# Mutating a minibinder against a phage tail protein

The target is a phage tail protein from Gammaproteobacteria: MSALGLVITEEGLAECISAKQAGIQIKITHVGAGDRSYTPIANQTRLYSEKQRVEFNDTVDIGAGKIKAIAKFEGDLEYSANELGFYLETGTLLGVISSPGVTLNYKSAGGKMIIQHVLNLSALPTDSVSIQVGTDNLNILIDNEMMMDAVAFVRSQVVATKQAHMLMQLSEKLRLGG

Starting binder: SEALRLLIEATPEFIKAIGRFTNDLYKAKGNLSKEEFELFRSIAQNLTRGTARTVGRVFKRLAENQ

Predicted structure:
Amino acid sequence: MSALGLVITEEGLAECISAKQAGIQIKITHVGAGDRSYTPIANQTRLYSEKQRVEFNDTVDIGAGKIKAIAKFEGDLEYSANELGFYLETGTLLGVISSPGVTLNYKSAGGKMIIQHVLNLSALPTDSVSIQVGTDNLNILIDNEMMMDAVAFVRSQVVATKQAHMLMQLSEKLRLGG
Amino acid sequence: SEALRLLIEATPEFIKAIGRFTNDLYKAKGNLSKEEFELFRSIAQNLTRGTARTVGRVFKRLAENQ
């Protein structure tokens, strides 16, 4: 337990960076548990064998970018919890806890499995992320024109990013004798 | 609302694209000139900053209206 760290995904980190730059805080809303053990990789986008995904029941801020997260898994499934995945409110997998041959907990059929895990979030931008406990209701007054302009802009930025990415790769190929 | 849903859907697409670009850019660092690397890094920063400003303005407006 104490030797296993959270492996932050590339997509999760990028969302936290973008949220910080936008002046917003993105929330970790769910934890999933699965029955495969492995060494997580930075470009992982999902758990290998997710059995359940639940909201958090409690958190304790223990300082230095570390938060103890508490979640209860219930229901009729029976499995070894060998991987834990932490999901942002956008559905993106932020991070994974797993190690080859290591079982983190066990879910008995009809029983309750309580996960208590310290998440080291210090690699993320300061104040970019929080853990949401329970349900949240949004009351939003929406300026529809402002929102549609933002949608169009973000979509155009996706295209521009892909074009710059391709140009960079072409520049690399030319330098290497392509 | 529909516009908010669309923005929430589009933002992860940008983050995925910029993350892939920046990751590959740093992998390519030794294969690019210093000037080329800094140019692409600046492009990535500008794309991120522009997107973050736009999205941030929307969410700041939403927070102010609560």

All structures and binding effects here are predicted by computation, not measured experimentally.

## Candidate 1

Q: How do binder mutations L7F, K16Y and N23R in helix 1 and F40D in helix 2 compare with the starting baseline?

A: They are predicted to be tolerated, and the baseline stays. F7 adds target M147 to leucine's contacts, while the short, charged D40 keeps target M168 but loses L167. Positions 16 and 23 make no lasting contact. The binder repositions, so gains and losses may cancel.

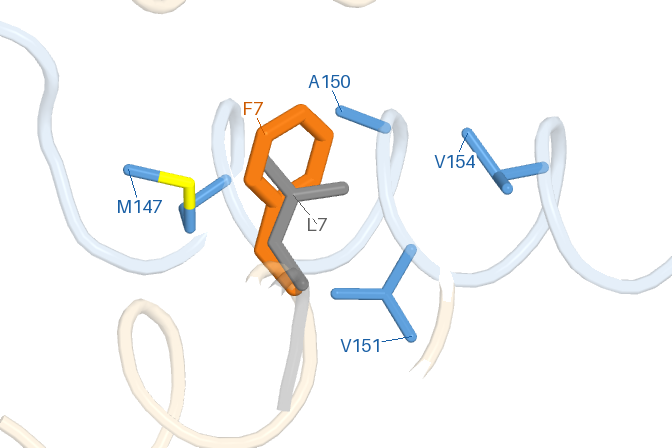
L7F beside target M147, A150, V151 and V154, with the old side chain gray, the new orange and the target blue. Only one of the repeated predictions is pictured each time, with dashes for its possible hydrogen bonds; the description keeps to bonds found in a majority of the models.

## Candidate 2

Q: What follows from R20A, G30D, T48I and T54V?

A: The rank hardly moves, leaving the baseline in place. In helix 2, V54 meets target A150 and F153 as the similarly shaped threonine does, suggesting the hydroxyl is dispensable. The other positions contribute little contact.

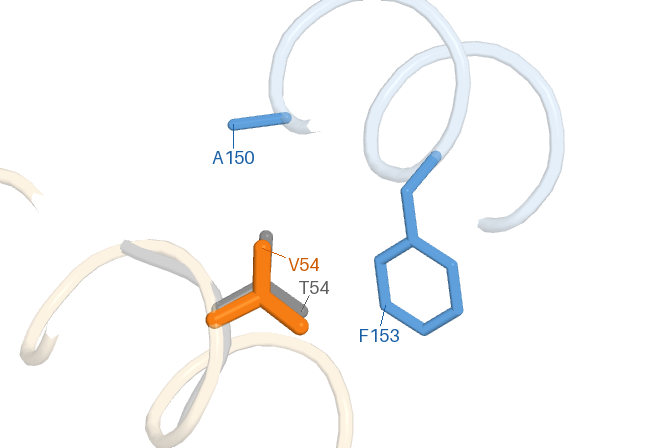
T54V beside target A150 and F153.

## Candidate 3

Q: How does helix 2 take F40W, V55I and V58I?

A: The set is predicted to be tolerated and is not adopted. W40 additionally reaches target A164, I55 settles against V154, and I58 against M147 and A150. The extra hydrophobic contact brings no evident gain.

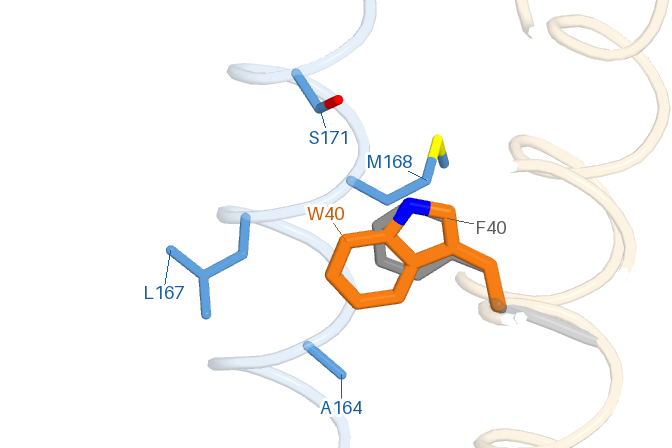
F40W beside target A164, L167, M168 and S171.

## Candidate 4

Q: What do F14Y, F21S, L25M and G50D do?

A: This candidate ranks far lower, with no reliable binding arrangement. In the baseline, F14 lies against target Q157 and V158, and F21 spans T161, A164, H165 and M168. Replacing that broad ring with serine is a plausible cause, though the other mutations may contribute.

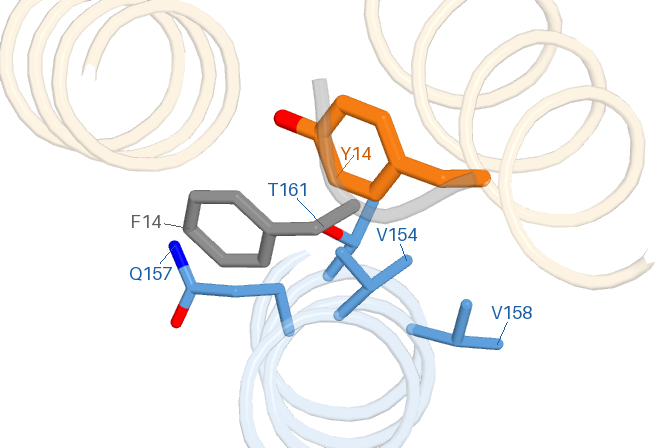
F14Y with target V154, Q157, V158 and T161.

## Candidate 5

Q: And A3W, F14S, D24H and L32Y?

A: They are predicted to be severely damaging, and the binder cannot be placed with confidence. Each alters a contact: A3 with target M147 and M148, F14 with Q157 and V158, D24 with H165, and the loop's L32 with M168, S171 and E172. The blame cannot be divided.

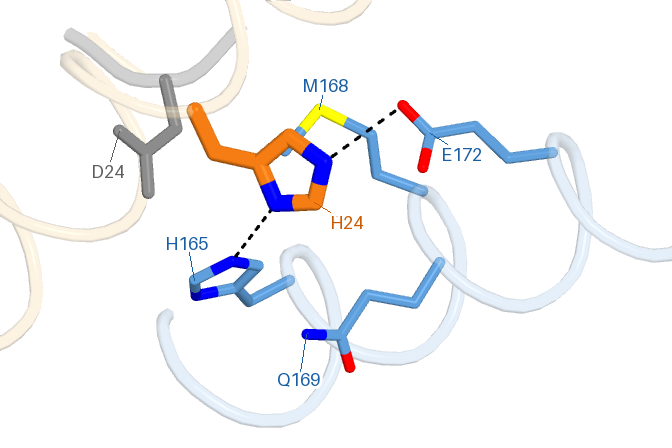
D24H with target H165, M168, Q169 and E172.

## Candidate 6

Q: Where do L7V, I18Y and F40V rank?

A: Far lower. The shorter valines lose target A150 and L167 respectively, and Y18 only grazes T161. The binder moves, taking F21 off target M168. Since candidate 1 tolerates losing L167, the helix 1 mutations may matter more.

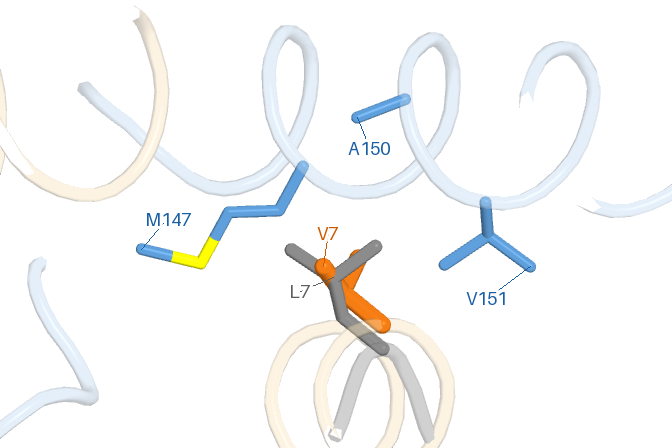
L7V beside target M147, A150 and V151.

## Candidate 7

Q: What is the effect of E13N, R20A, K27R and G50A?

A: The combination is predicted to be advantageous and becomes the baseline. In helix 1, R27 forms a salt bridge with target E172 that lysine does not sustain. In helix 2, A50 brings a methyl group against target F153, and alanine generally suits helices better than glycine. The binder resettles, with D24 and A28 meeting target M168. N13 and A20 remain peripheral, making R27 and A50 the likelier contributors, though neither is tested alone.

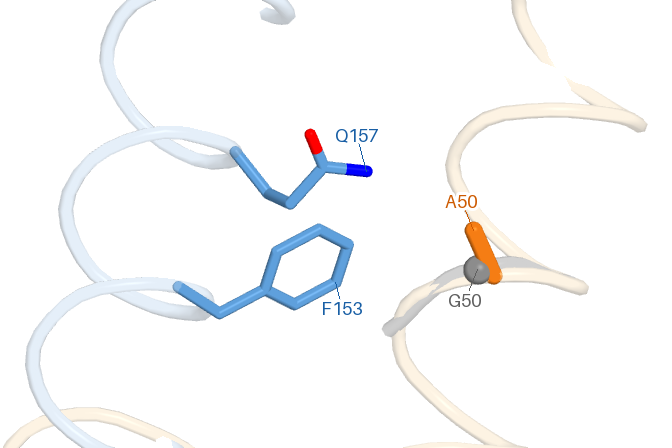
G50A beside target F153 and Q157.

## Candidate 8

Q: How does this baseline respond to D24N, F40I and L47F?

A: Its rank falls sharply, so the mutations are dropped. Neutral N24 keeps the hydrogen bond to target H165 but loses the one to Q169. I40 gives up target L167 and S171, while F47 keeps leucine's partners, A160 and T161. Binder residues 21, 24 and 28 all leave target M168, which may explain the decline.

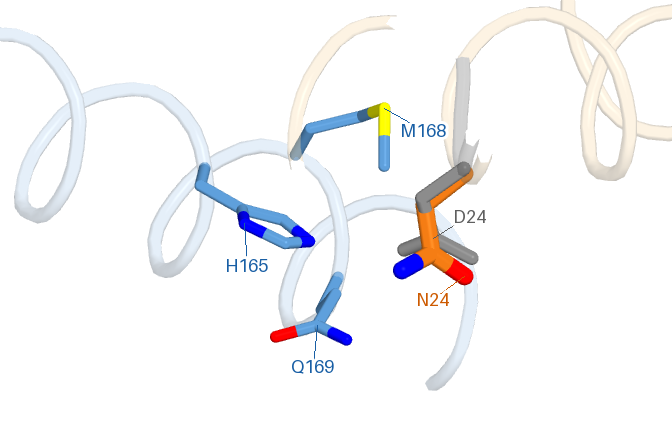
D24N beside target H165, M168 and Q169.

## Candidate 9

Q: What happens to helix 1 with L6N, A10L, F21K and A28P?

A: The prediction is heavily damaging, and no dependable complex emerges. Asparagine replaces a leucine lying against target M148 and V151, A10 grows beside V154, and a charged chain replaces the F21 ring. Proline may also distort the helix. Any of these could be responsible.

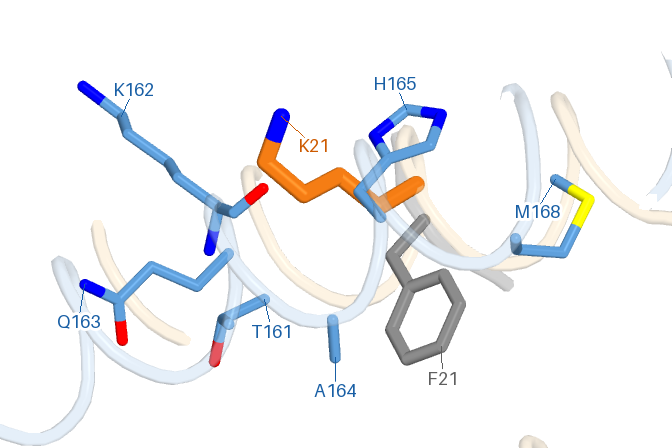
F21K with target T161, A164, H165 and M168.

## Candidate 10

Q: What about I8L, P12L and R41E?

A: This candidate ranks higher and is the new baseline. The contacts do not explain why: none of these positions holds onto the target, and binder T51 loses its hydrogen bond to target Q157. Removing proline may steady helix 1, but that is an inference.

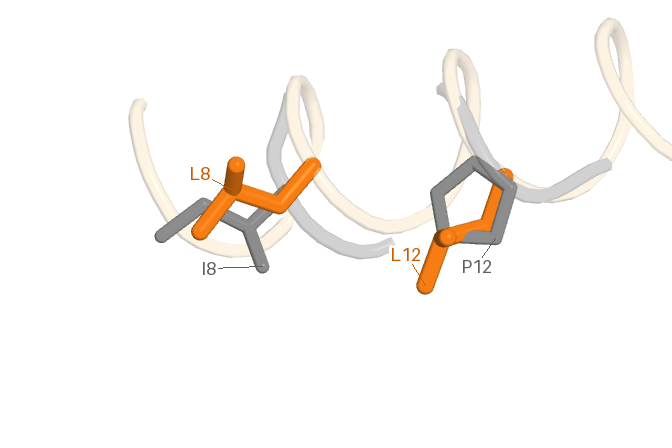
I8L and P12L, with no target residue near enough to draw.

## Candidate 11

Q: How do A10D, F14S and A28L fare?

A: They rank far below the baseline. D10 gains a salt bridge with target R155 but leaves V154, and S14 only brushes the surface that phenylalanine covers. L28 trades target M168 for E172, and R27 loses its salt bridge. The new charge pair apparently cannot repay these losses.

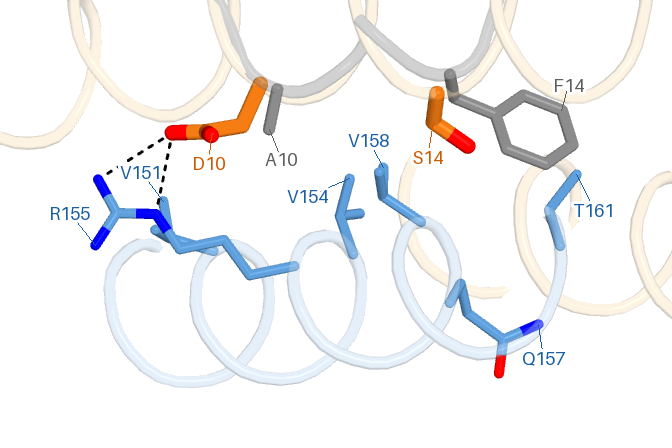
A10D and F14S with target V154, R155, Q157 and V158.

## Candidate 12

Q: Do K16I, E36D and F59M change the ranking?

A: Hardly: they are predicted to be tolerated, and the baseline stands. Positions 16 and 59 stay off the target. In helix 2, the shorter D36 loses glutamate's salt bridge with target R175, so that pairing seems optional.

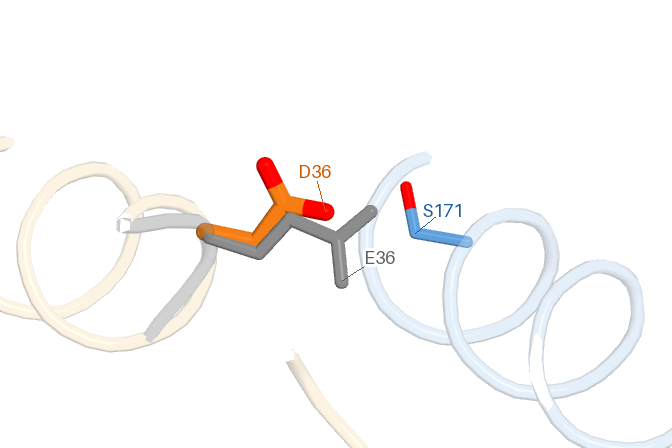
E36D beside target S171.

## Candidate 13

Q: What comes of L7F and F14Y with the loop mutations L32Y and S33Y?

A: A much lower rank. F7 adds target M147, Y14 keeps phenylalanine's partners, and Y33 reaches target R175. However, Y32 loses target S171, D24 and A28 leave M168, and the bridge from R27 to E172 breaks. Bulk in the loop may displace the neighboring end of helix 1.

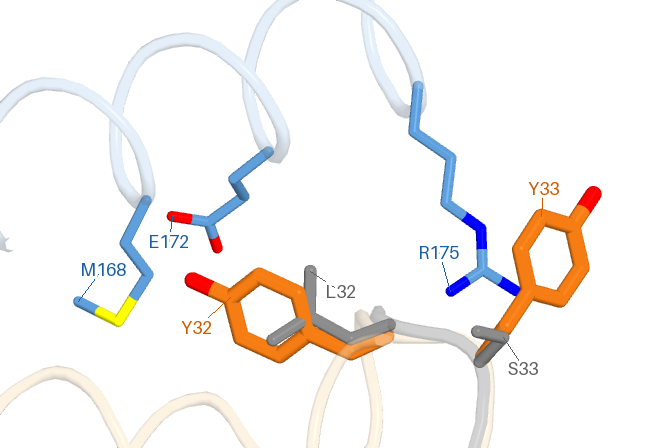
L32Y and S33Y beside target M168, E172 and R175.

## Candidate 14

Q: How do L7I, F14L, I18L and L25K compare with the baseline?

A: They are predicted to be strongly damaging. All keep their target partners, and I7 and L14 add V154, so contacts explain little. K25 does put a charge beside the hydrophobic target M168, which A28 leaves, and this may be costly.

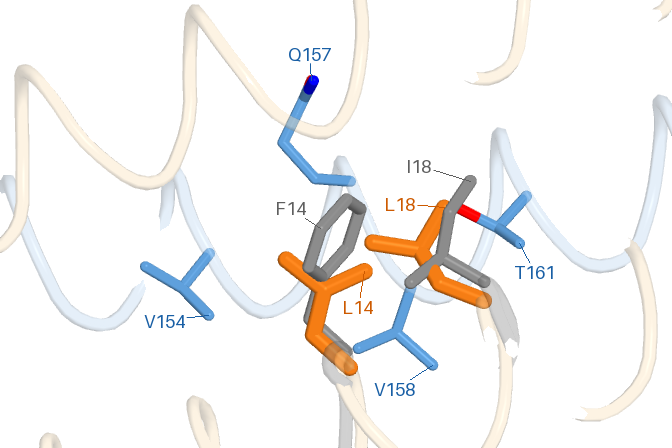
F14L and I18L with target V154, Q157, V158 and T161.

## Candidate 15

Q: What results from A3M, F21V and F40L?

A: The candidate ranks lower. M3 keeps target M147 and M148, but V21 retains only H165 of the ring's partners, and L40 loses target L167. Valine is probably too small to cover the F21 site.

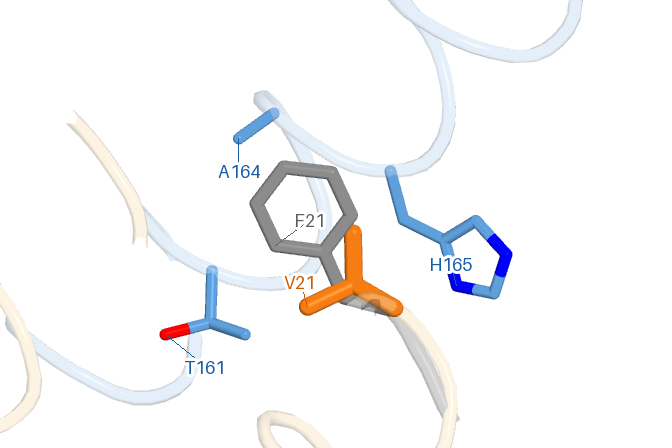
F21V beside target T161, A164 and H165.

## Candidate 16

Q: Where do A10S, L32Y, S33T and E36I leave the design?

A: It ranks lower than the baseline. S10 stays against target V154, T33 makes no lasting contact, and I36 cannot form the salt bridge with R175. Y32 hydrogen-bonds to the backbone of target M168, yet D24, R27 and A28 lose the same contacts as in candidate 13, pointing to the shared tyrosine.

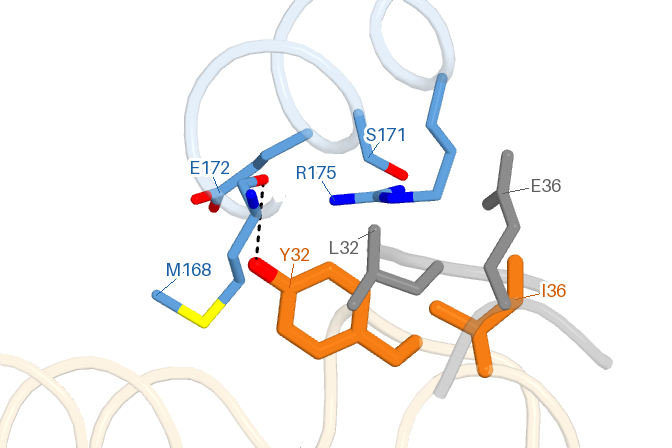
L32Y and E36I with target M168, S171, E172 and R175.

## What the target wants

The best design is candidate 10, which carries E13N, R20A, K27R and G50A plus I8L, P12L and R41E. It ranks far higher than the start, with a confidently predicted interface.

Final binder: SEALRLLLEATLNFIKAIGAFTNDLYRAKGNLSKEEFELFESIAQNLTRATARTVGRVFKRLAENQ

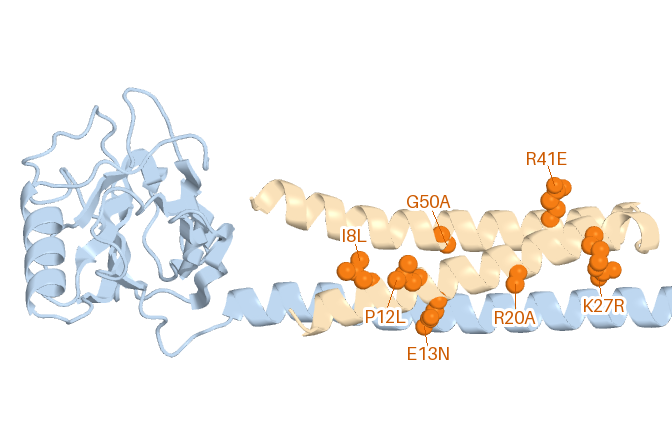
The final complex, with the target pale blue, the binder pale orange and mutated side chains as orange spheres.

The predictions favor a largely hydrophobic face laid along the target's helical surface, although mutations tested in groups leave individual roles uncertain. Binder L6 and L7 cover target V151, and A10 meets V154. F14 lies against target Q157 and V158, and F21 spans T161 to M168; every candidate replacing either ring ranks lower. L25, A28 and L32 surround target M168, while small A50 meets F153. Position 40 is more permissive, accepting tryptophan or aspartate in the combinations tried.

The favored polar residues are D24, hydrogen-bonding to target H165 and Q169, and R27, paired with E172. Away from the interface, a proline-free helix 1 may help. The predictions argue against shrinking F14 or F21, placing lysine at 25 or tyrosine at 32, and loosening the binder's hold around target M168.